A binder for this site must cover exposed hydrocarbon while also satisfying the charged and polar groups around it, which give up their water when a partner arrives. The target is a putative antitoxin of the TIGR02293 family from Owenweeksia hongkongensis, and the binder is a helical miniprotein of 68 residues. All structures and binding effects described here are computed predictions, not experimental measurements.

Target sequence: MNWEVKTKFVHLTANDVVMDNEKVSNSGTNYTYLGGTTQVNEPSEAYGTHSRIKLIRRGLPVQSLTIFLKESGLNRQELGHILQVSPRTMQRYDSNQMLPINVTEKLLMLNDLFEKANDVLGGDSKNISGWLHSTVPALGNQRPLDLLDTYQGFNEVMKVLGRIEWGIAS

Starting binder: FFFSFIFSIMRRLKRRLKKNPGNKEARDKAREVLKEMEKAVKQAGIPPGDPDYKEYERYLKEIRKLLQ

Co-folded model of the target and the binder:
Amino acid sequence: MNWEVKTKFVHLTANDVVMDNEKVSNSGTNYTYLGGTTQVNEPSEAYGTHSRIKLIRRGLPVQSLTIFLKESGLNRQELGHILQVSPRTMQRYDSNQMLPINVTEKLLMLNDLFEKANDVLGGDSKNISGWLHSTVPALGNQRPLDLLDTYQGFNEVMKVLGRIEWGIAS
Amino acid sequence: FFFSFIFSIMRRLKRRLKKNPGNKEARDKAREVLKEMEKAVKQAGIPPGDPDYKEYERYLKEIRKLLQ
């Protein structure tokens, strides 16, 4: 059942790598964790699953929008477009409220995209915002920002980031 | 979600500060983000003594040290 923690380094997977063992060292520090291998580490028993379910049930607090706006450099209209929430609805959230589950999930997806973009385009949030506003030929000359309001558009943008990463890594 | 979200952002801040020491914009942004994080963590109702809260405080201390 436990093959180990070792692979914590790994799982992963979306964000980690690992394998052998590694530990993720610091390279990604992606921490893995979560164990690992598997058979046992059927993640379902690890922490990640239970903690994530609790977080999904609670939602992110409304202040998470402000935190992301300040860190990402997006403005309210841009974030609202991606999250499918009007600026007025965003202003009407009570400060004691949790975000709705669908808004919370979209914000987390967007945060993952920013993590990928941070790795690929450089760490400055202005570079990421600039790219999101630029017309990108691989997206049919559309702005990435204009595609992020749907899951399919999000996937297309992530694919383009992946292609840029591989071209840079050469 | 919440701790994963918060720690993800704190890691990005720390990485930027380490890669760009002395960058005033990055330092000012980190301060603003940390201020909003503190508010959000307080509103999340985390019990006193929670190990994740202690870990969050350790992250804060590390980032503040980079901000000097």
């Amino acid at each position: 059942m436990n093959w180990e923690v070792k692979t914590k380094f790994v799982h992963l997977t979306a964000n980690d790598v690992v394998m052998d063992n590694e530990k993720v060292s610091n390279s990604g520090t992606n921490y893995t964790y979560l164990g690992g291998t598997t058979q046992v580490n059927e993640p379902s028993e690890a922490y990640g699953t239970h903690s994530r379910i609790k977080l999904i049930r609670r939602g992110l607090p409304v202040q998470s929008l402000t935190i992301f706006l300040k860190e990402s450099g997006l403005n309210r209209q841009e974030l609202g477009h991606i999250l499918q929430v009007s600026p007025r609805t965003m202003q009407r959230y009570d400060s004691n409220q949790m975000l709705p589950i669908n808004v919370t999930e979209k914000l987390l997806m967007l945060n993952d995209l920013f993590e990928k973009a941070n790795d690929v385009l450089g760490g400055d949030s202005k570079n990421i915002s600039g790219w999101l506003h630029s017309t990108v030929p691989a997206l049919g000359n559309q702005r990435p920002l204009d595609l992020l309001d749907t899951y399919q558009g999000f996937n297309e943008v992530m694919k383009v980031l992946g292609r840029i990463e591989w071209g840079i890594a050469s | 979600f919440f701790f994963s979200f918060i720690f993800s952002i704190m890691r990005r801040l720390k990485r930027r500060l380490k890669k760009n020491p002395g960058n005033k914009e990055a330092r000012d942004k980190a301060r603003e983000v940390l201020k909003e994080m503190e508010k959000a963590v307080k509103q999340a109702g985390i019990p006193p003594g929670d190990p994740d809260y202690k870990e969050y405080e350790r992250y804060l201390k590390e980032i503040r040290k980079l901000l000097q």

The binder meets the target mainly through its first two helices. Each trial mutates the reference, meaning the best design so far, and is compared with it.

## Trial 1: Ser8 and Met37

S8L/M37L is predicted to be severely damaging. In the reference, binder Ser8 hydrogen-bonds to target Asn111 and Glu115, while binder Met37 rests on target Ile67. The variant cannot be placed reliably. Leucine cannot replace the serine's hydrogen bonds, a plausible cause, although either mutation could be responsible.

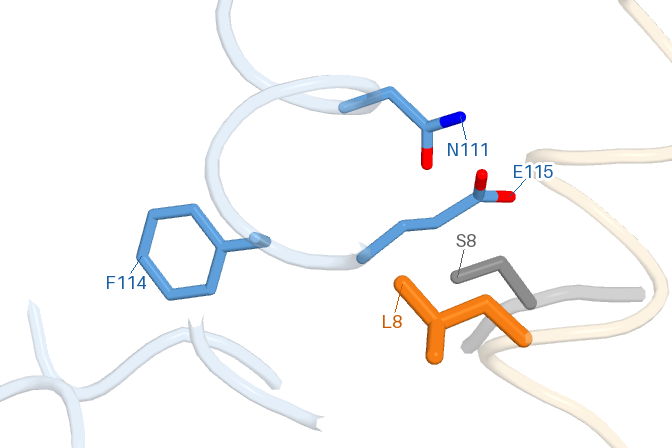
S8L near target Asn111, Phe114 and Glu115, with the old side chain gray, the new one orange and target residues blue. Each close-up shows one of several predicted models, with close polar atoms joined by dashes; only those that persist from model to model count as bonds in the text.

## Trial 2: Arg16 and Gln43

With R16K/Q43V, predicted affinity is higher. Binder position 16 gives up a salt bridge to target Glu71 and a hydrogen bond to the Gly123 backbone, and only grazes Ser125. Binder position 43 trades a hydrogen bond to target Gln63 for packing against Pro61 and Asn96. The pose shifts, bringing binder Leu13 against target Glu71. Valine's fit to the proline ring may contribute, and both mutations enter the reference.

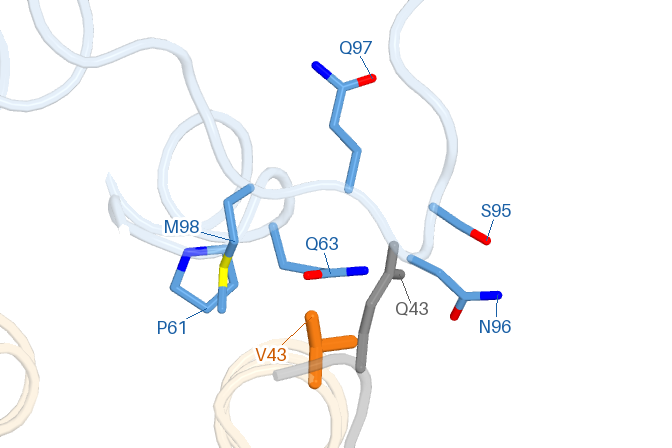
Q43V with target Pro61, Gln63 and Asn96.

## Trial 3: Arg11 and Arg12

The modelled interface deteriorates sharply with R11N/R12S. Both binder arginines formed salt bridges with target Glu115, and Arg12 also engaged target Glu71, Asn111 and Asn118. Binder Asn11 makes no lasting contact, and Ser12 only hydrogen-bonds to target Glu71. As the pose moves, binder Phe5 leaves target Leu60, Leu107 and Leu108, suggesting that the polar contacts help to seat the hydrophobic ones.

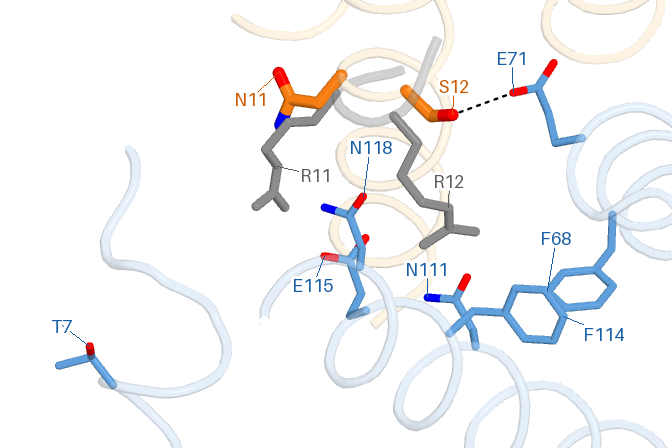
R11N/R12S with target Glu71, Asn111, Glu115 and Asn118.

## Trial 4: Arg15 and Val43

R15L/V43H lowers predicted affinity. Binder Leu15 loses the arginine's salt bridge to target Asp119 and merely brushes Asn118. Binder His43 keeps the valine's contacts, adding target Gln97 and a hydrogen bond to the Asn96 backbone. The lost charge pair may outweigh these additions.

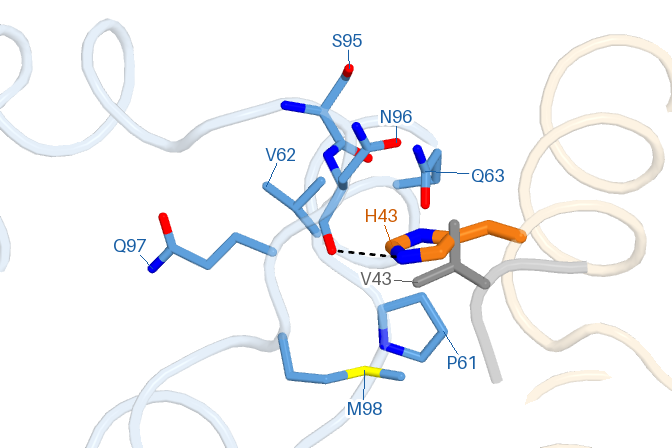
V43H with target Pro61, Asn96 and Gln97.

## Trial 5: Phe1, Phe5 and Arg11

Predicted affinity is much lower for F1W/F5W/R11Y. Binder Phe1 lay against target Leu55, Ile56, Thr104 and Leu108, but tryptophan only skims Ser51 and Leu55. Binder Trp5 loses target Leu60, Phe68, Leu107 and Leu108, and binder Tyr11 loses the salt bridge to target Glu115. The pose shifts, perhaps because an indole is too large for the space at binder position 5.

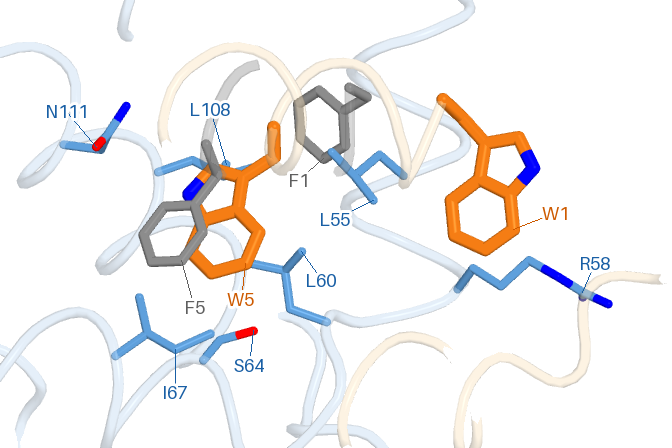
F1W/F5W with target Leu55, Leu60, Ser64, Leu108 and Asn111.

## Trial 6: Phe1, Phe5 and Arg15

F1M/F5T/R15H is predicted to be highly damaging, and no dependable binding geometry emerges. It removes both binder rings from the target's leucine-rich surface, along with the arginine paired with target Asp119. Threonine is probably too small and polar to stand in for binder Phe5, but its share of the loss is unknown.

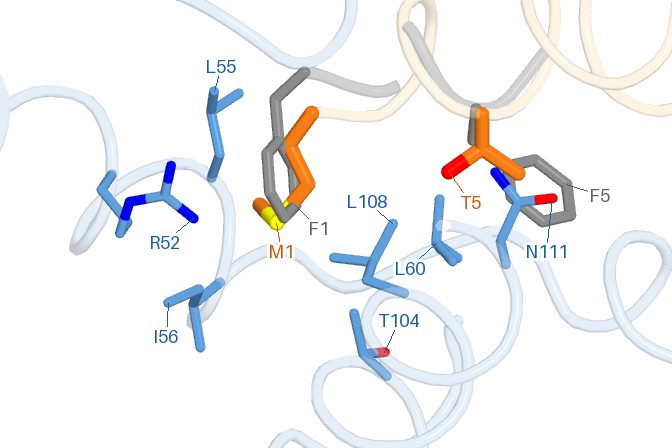
F1M/F5T laid onto the reference pose, with target Leu55, Leu60, Leu108 and Asn111.

## Trial 7: Phe1, Arg12 and Glu36

With F1L/R12K/E36T, the modelled interface deteriorates greatly. Binder Leu1 touches only target Arg52, while binder Thr36 keeps the glutamate's packing against target Gln63, Thr66 and Ile67. Binder Lys12 stays beside target Glu71 but loses the arginine's salt bridges and its bond to Asn111. Positive charge alone may not replace the broad, branched guanidinium group.

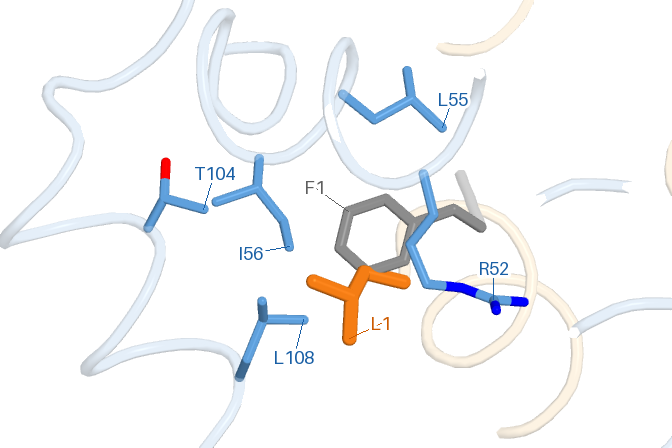
F1L with target Arg52, Leu55 and Leu108.

## Trial 8: Phe1 and Arg12

F1V/R12H gives far lower predicted affinity. Binder Val1 makes only glancing contact with target Ser51 and Leu55, as does binder His12 with target Glu71 and Asn118. Histidine is short and mostly neutral, so it probably cannot link the target's glutamates. In the shifted pose, binder Lys16 pairs with target Glu71, evidently without making up the loss.

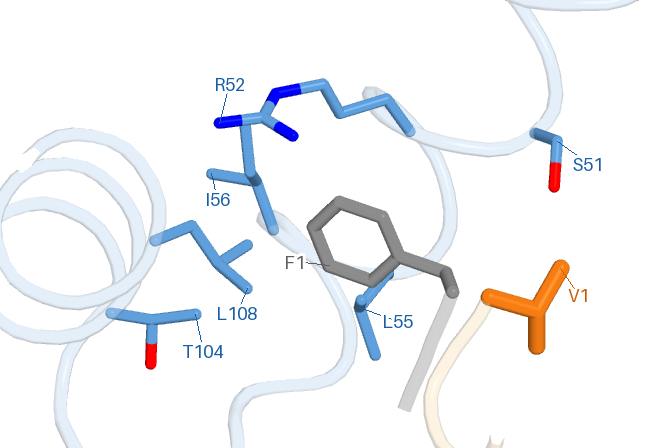
F1V with target Ser51, Leu55 and Leu108.

## Trial 9: Phe1, Ala26 and Ala44

F1S/A26L/A44K is predicted to be very damaging, leaving the binder's placement uncertain. In the reference, binder Ala26 has no steady target contact, and the backbone of binder Ala44 hydrogen-bonds to target Arg58. Lysine would bring a like charge near that arginine, and serine removes the Phe1 ring, but these effects cannot be separated here.

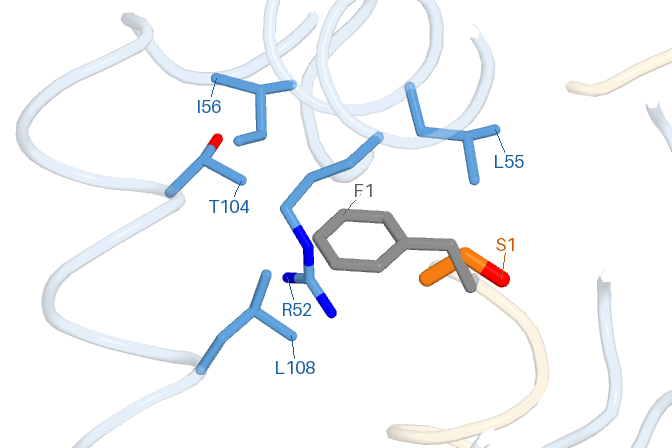
F1S laid onto the reference pose, with target Leu55, Ile56, Thr104 and Leu108.

## Trial 10: Arg12 and Val43

Predicted affinity falls steeply with R12D/V43Y, and the model settles on no trustworthy arrangement. Aspartate puts negative charge where binder Arg12 joined target Glu71 and Glu115, so repulsion is likely. Tyrosine also adds bulk where binder Val43 met target Pro61.

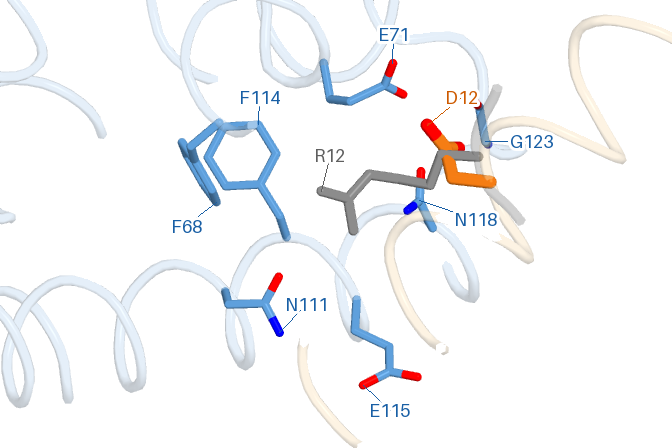
R12D with target Glu71, Asn111 and Glu115.

## Trial 11: Ile6, Lys16 and Ala40

The modelled interface is much poorer with I6W/K16L/A40Q, which yields no reliable complex. Binder Ile6 and Lys16 had only marginal contacts, with target Ile67 and Ser125 respectively. Binder Ala40 sat against target Pro61 and Gln63. Larger side chains at binder positions 6 or 40 may hold the surfaces apart.

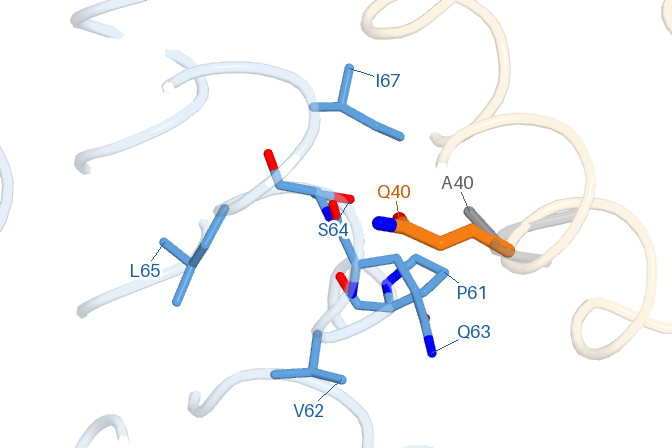
A40Q laid onto the reference pose, with target Pro61, Gln63 and Ser64.

## Trial 12: Phe5, Lys29 and Ala44

F5H/K29Y/A44V is predicted to be strongly damaging, and its pose is unresolved. Histidine offers a smaller, more polar ring to the target leucines around binder Phe5, probably a poor match. The binder residues that contacted target Lys70 and Arg58, at positions 29 and 44, change too, so the cause remains open.

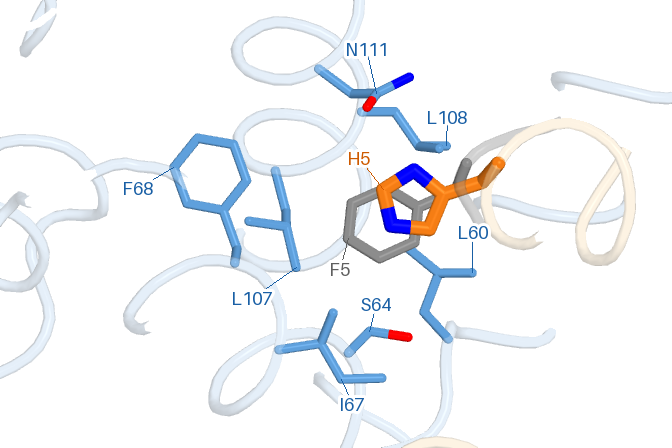
F5H with target Leu60, Phe68, Leu107 and Leu108.

## Trial 13: Arg12, Val33 and Met37

For R12K/V33T/M37F, predicted affinity is far lower. Binder Lys12 only grazes target Phe114 and Asn118, forming none of the arginine's salt bridges. Binder Thr33 exchanges packing against target Lys70 for a hydrogen bond to Glu71, and binder Phe37 stays on target Ile67. The pose shifts, and lysine again appears an inadequate substitute.

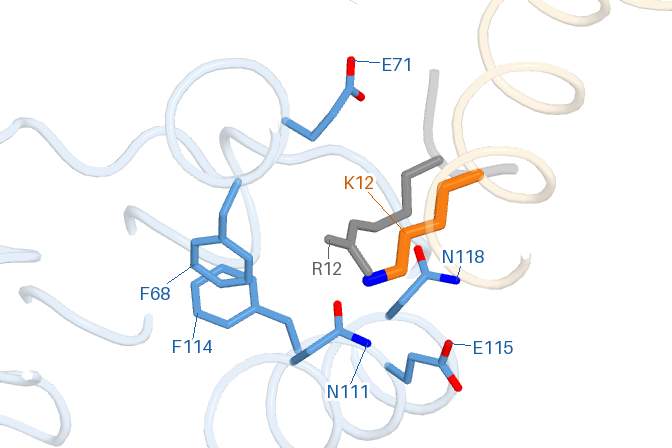
R12K with target Glu71, Phe114, Glu115 and Asn118.

## Trial 14: Arg15 and Lys29

R15D/K29Y makes the modelled interface deteriorate markedly. Binder position 15 loses target Asp119 and Gly123, binder position 29 loses target Lys70, and the pose moves. Neither new residue keeps a steady contact. Turning a salt bridge into facing carboxylates is a likely contributor.

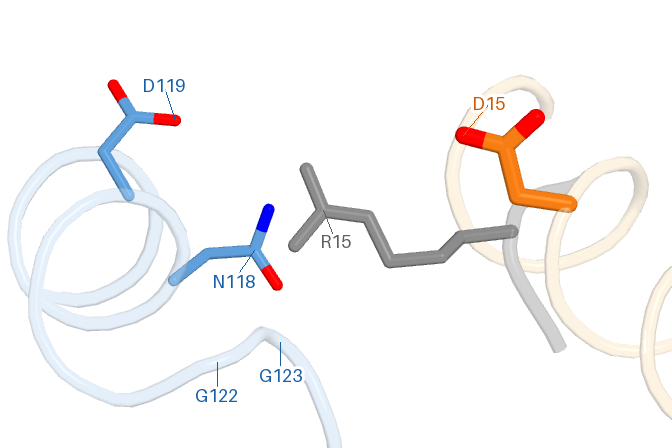
R15D with target Asn118, Asp119 and Gly123.

## Trial 15: Phe5 and Ala44

F5Y/A44M is predicted to be advantageous. Binder Tyr5 retains the phenylalanine's packing, except against target Phe68, and hydrogen-bonds to the Ser64 backbone. Binder Met44 reaches target Pro61 and Met98, where alanine offered only a backbone bond to Arg58. A flexible nonpolar chain plausibly suits this patch. Either mutation may supply the gain, and the pair becomes part of the reference.

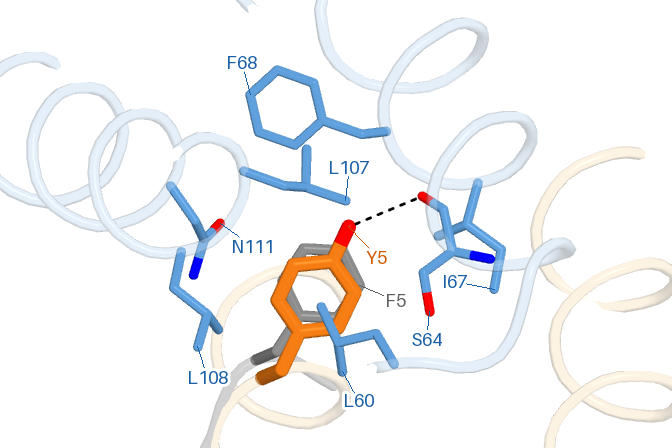
F5Y with target Leu60, Ser64, Leu107 and Leu108.

## Trial 16: Arg12 and Lys39

Predicted affinity drops heavily with R12M/K39N, and no credible pose is found. Methionine could mimic the packing of binder Arg12 against target Phe114, but not its bonds to Glu71, Glu115 and Asn111. That seems the likelier cause, though binder Lys39, which lay against target Gln63, is also replaced.

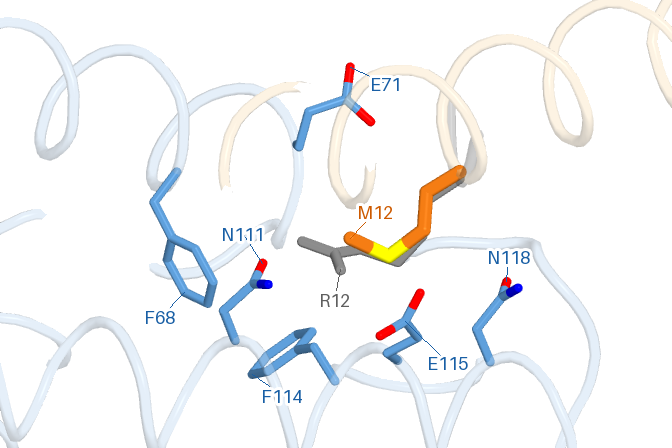
R12M with target Glu71, Asn111, Phe114 and Glu115.

## Trial 17: Phe1, Tyr5 and Glu55

The modelled interface improves with F1S/Y5F/E55K. Binder Ser1 only brushes target Ser51 and Leu55, giving up the ring's packing. Binder Phe5 keeps the tyrosine's packing without its hydrogen bond, and binder position 55 stays clear of the target. Elsewhere, binder Lys16 gains a bond to the target Glu71 backbone, and binder Ala40 regains target Pro61.

These contacts do not clearly explain the gain. All three mutations are carried forward, so the Phe1 ring is dispensable in this background, which cautions against blaming its loss for earlier declines.

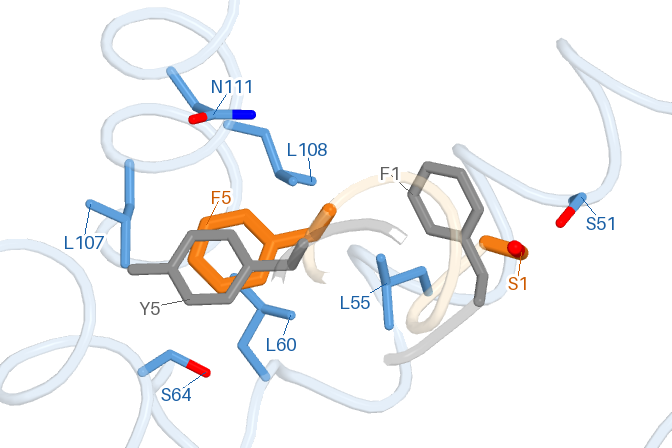
F1S/Y5F with target Ser51, Leu55, Leu60, Ser64 and Leu108.

## Trial 18: Ser4, Val33 and Lys54

S4A/V33I/K54I is predicted to be tolerated, with essentially no change. Binder Ile33 meets target Lys70 and Glu71 as valine did, and binder positions 4 and 54 remain out of steady contact. Binder Phe2 gains target Leu60, while binder Ser8 loses its bond to target Glu115. The reference is retained.

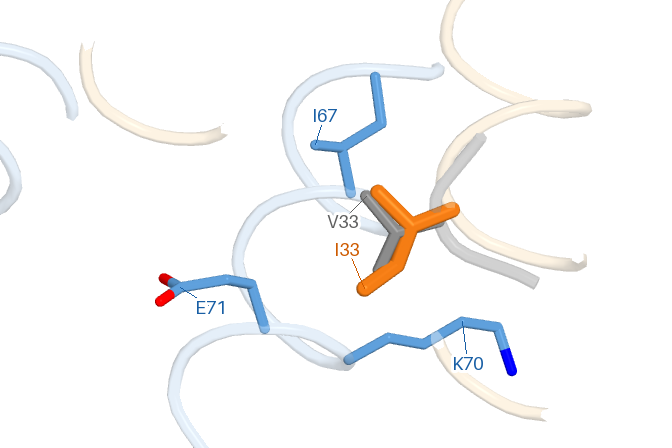
V33I with target Ile67, Lys70 and Glu71.

## Trial 19: Lys16, Ala40 and Lys55

K16Y/A40F/K55L leaves predicted affinity much lower and the pose undetermined. Tyrosine cannot keep the salt bridge that binder Lys16 now makes with target Glu71, and phenylalanine at binder position 40 may crowd target Pro61. Binder Lys55 had no lasting target contact.

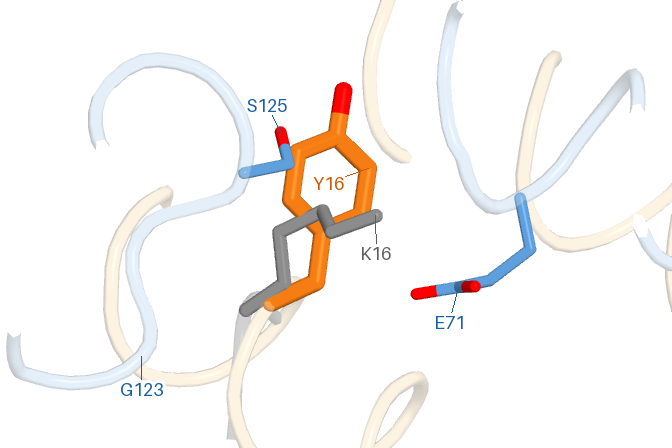
K16Y laid onto the reference pose, with target Glu71, Gly123 and Ser125.

## The design and the site

The best design comes from trial 17 and differs from the start by F1S/R16K/Q43V/A44M/E55K. Its predicted affinity is far higher, and its interface is modelled with confidence.

Final binder: SFFSFIFSIMRRLKRKLKKNPGNKEARDKAREVLKEMEKAVKVMGIPPGDPDYKKYERYLKEIRKLLQ

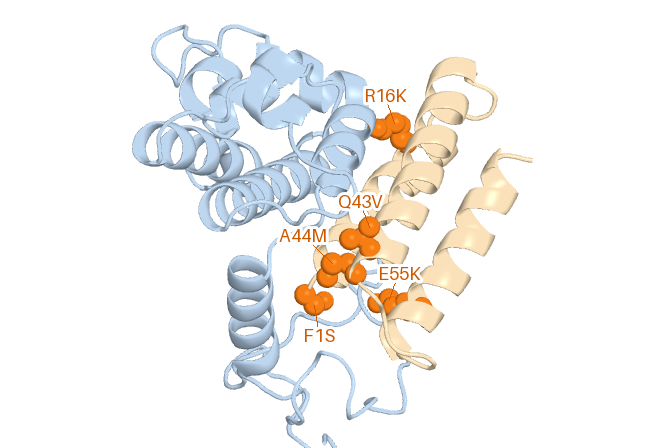
The final complex, with the target pale blue, the binder pale orange and side chains that differ from the start as orange spheres.

Because mutations always came in groups, preferences at single positions are inferences. On the binder's first helix, the predictions favor phenylalanine or tyrosine at position 5, against target Leu60, Leu107 and Leu108, and arginine at 12, spanning target Glu71, Glu115 and Asn111. Around these they favor a small hydrogen-bonding residue at binder position 8 and positive side chains at 11, 15 and 16, facing the target's acidic surface.

On the second helix, they favor valine or isoleucine at 33, alanine at 40, and valine and methionine at 43 and 44, the last three covering target Pro61. Binder position 1 need not be aromatic. The changes to avoid are those that accompanied predicted losses: any tested replacement of binder Arg12, acidic residues facing the target's carboxylates, tryptophan, histidine or threonine at binder position 5, and added bulk at 40.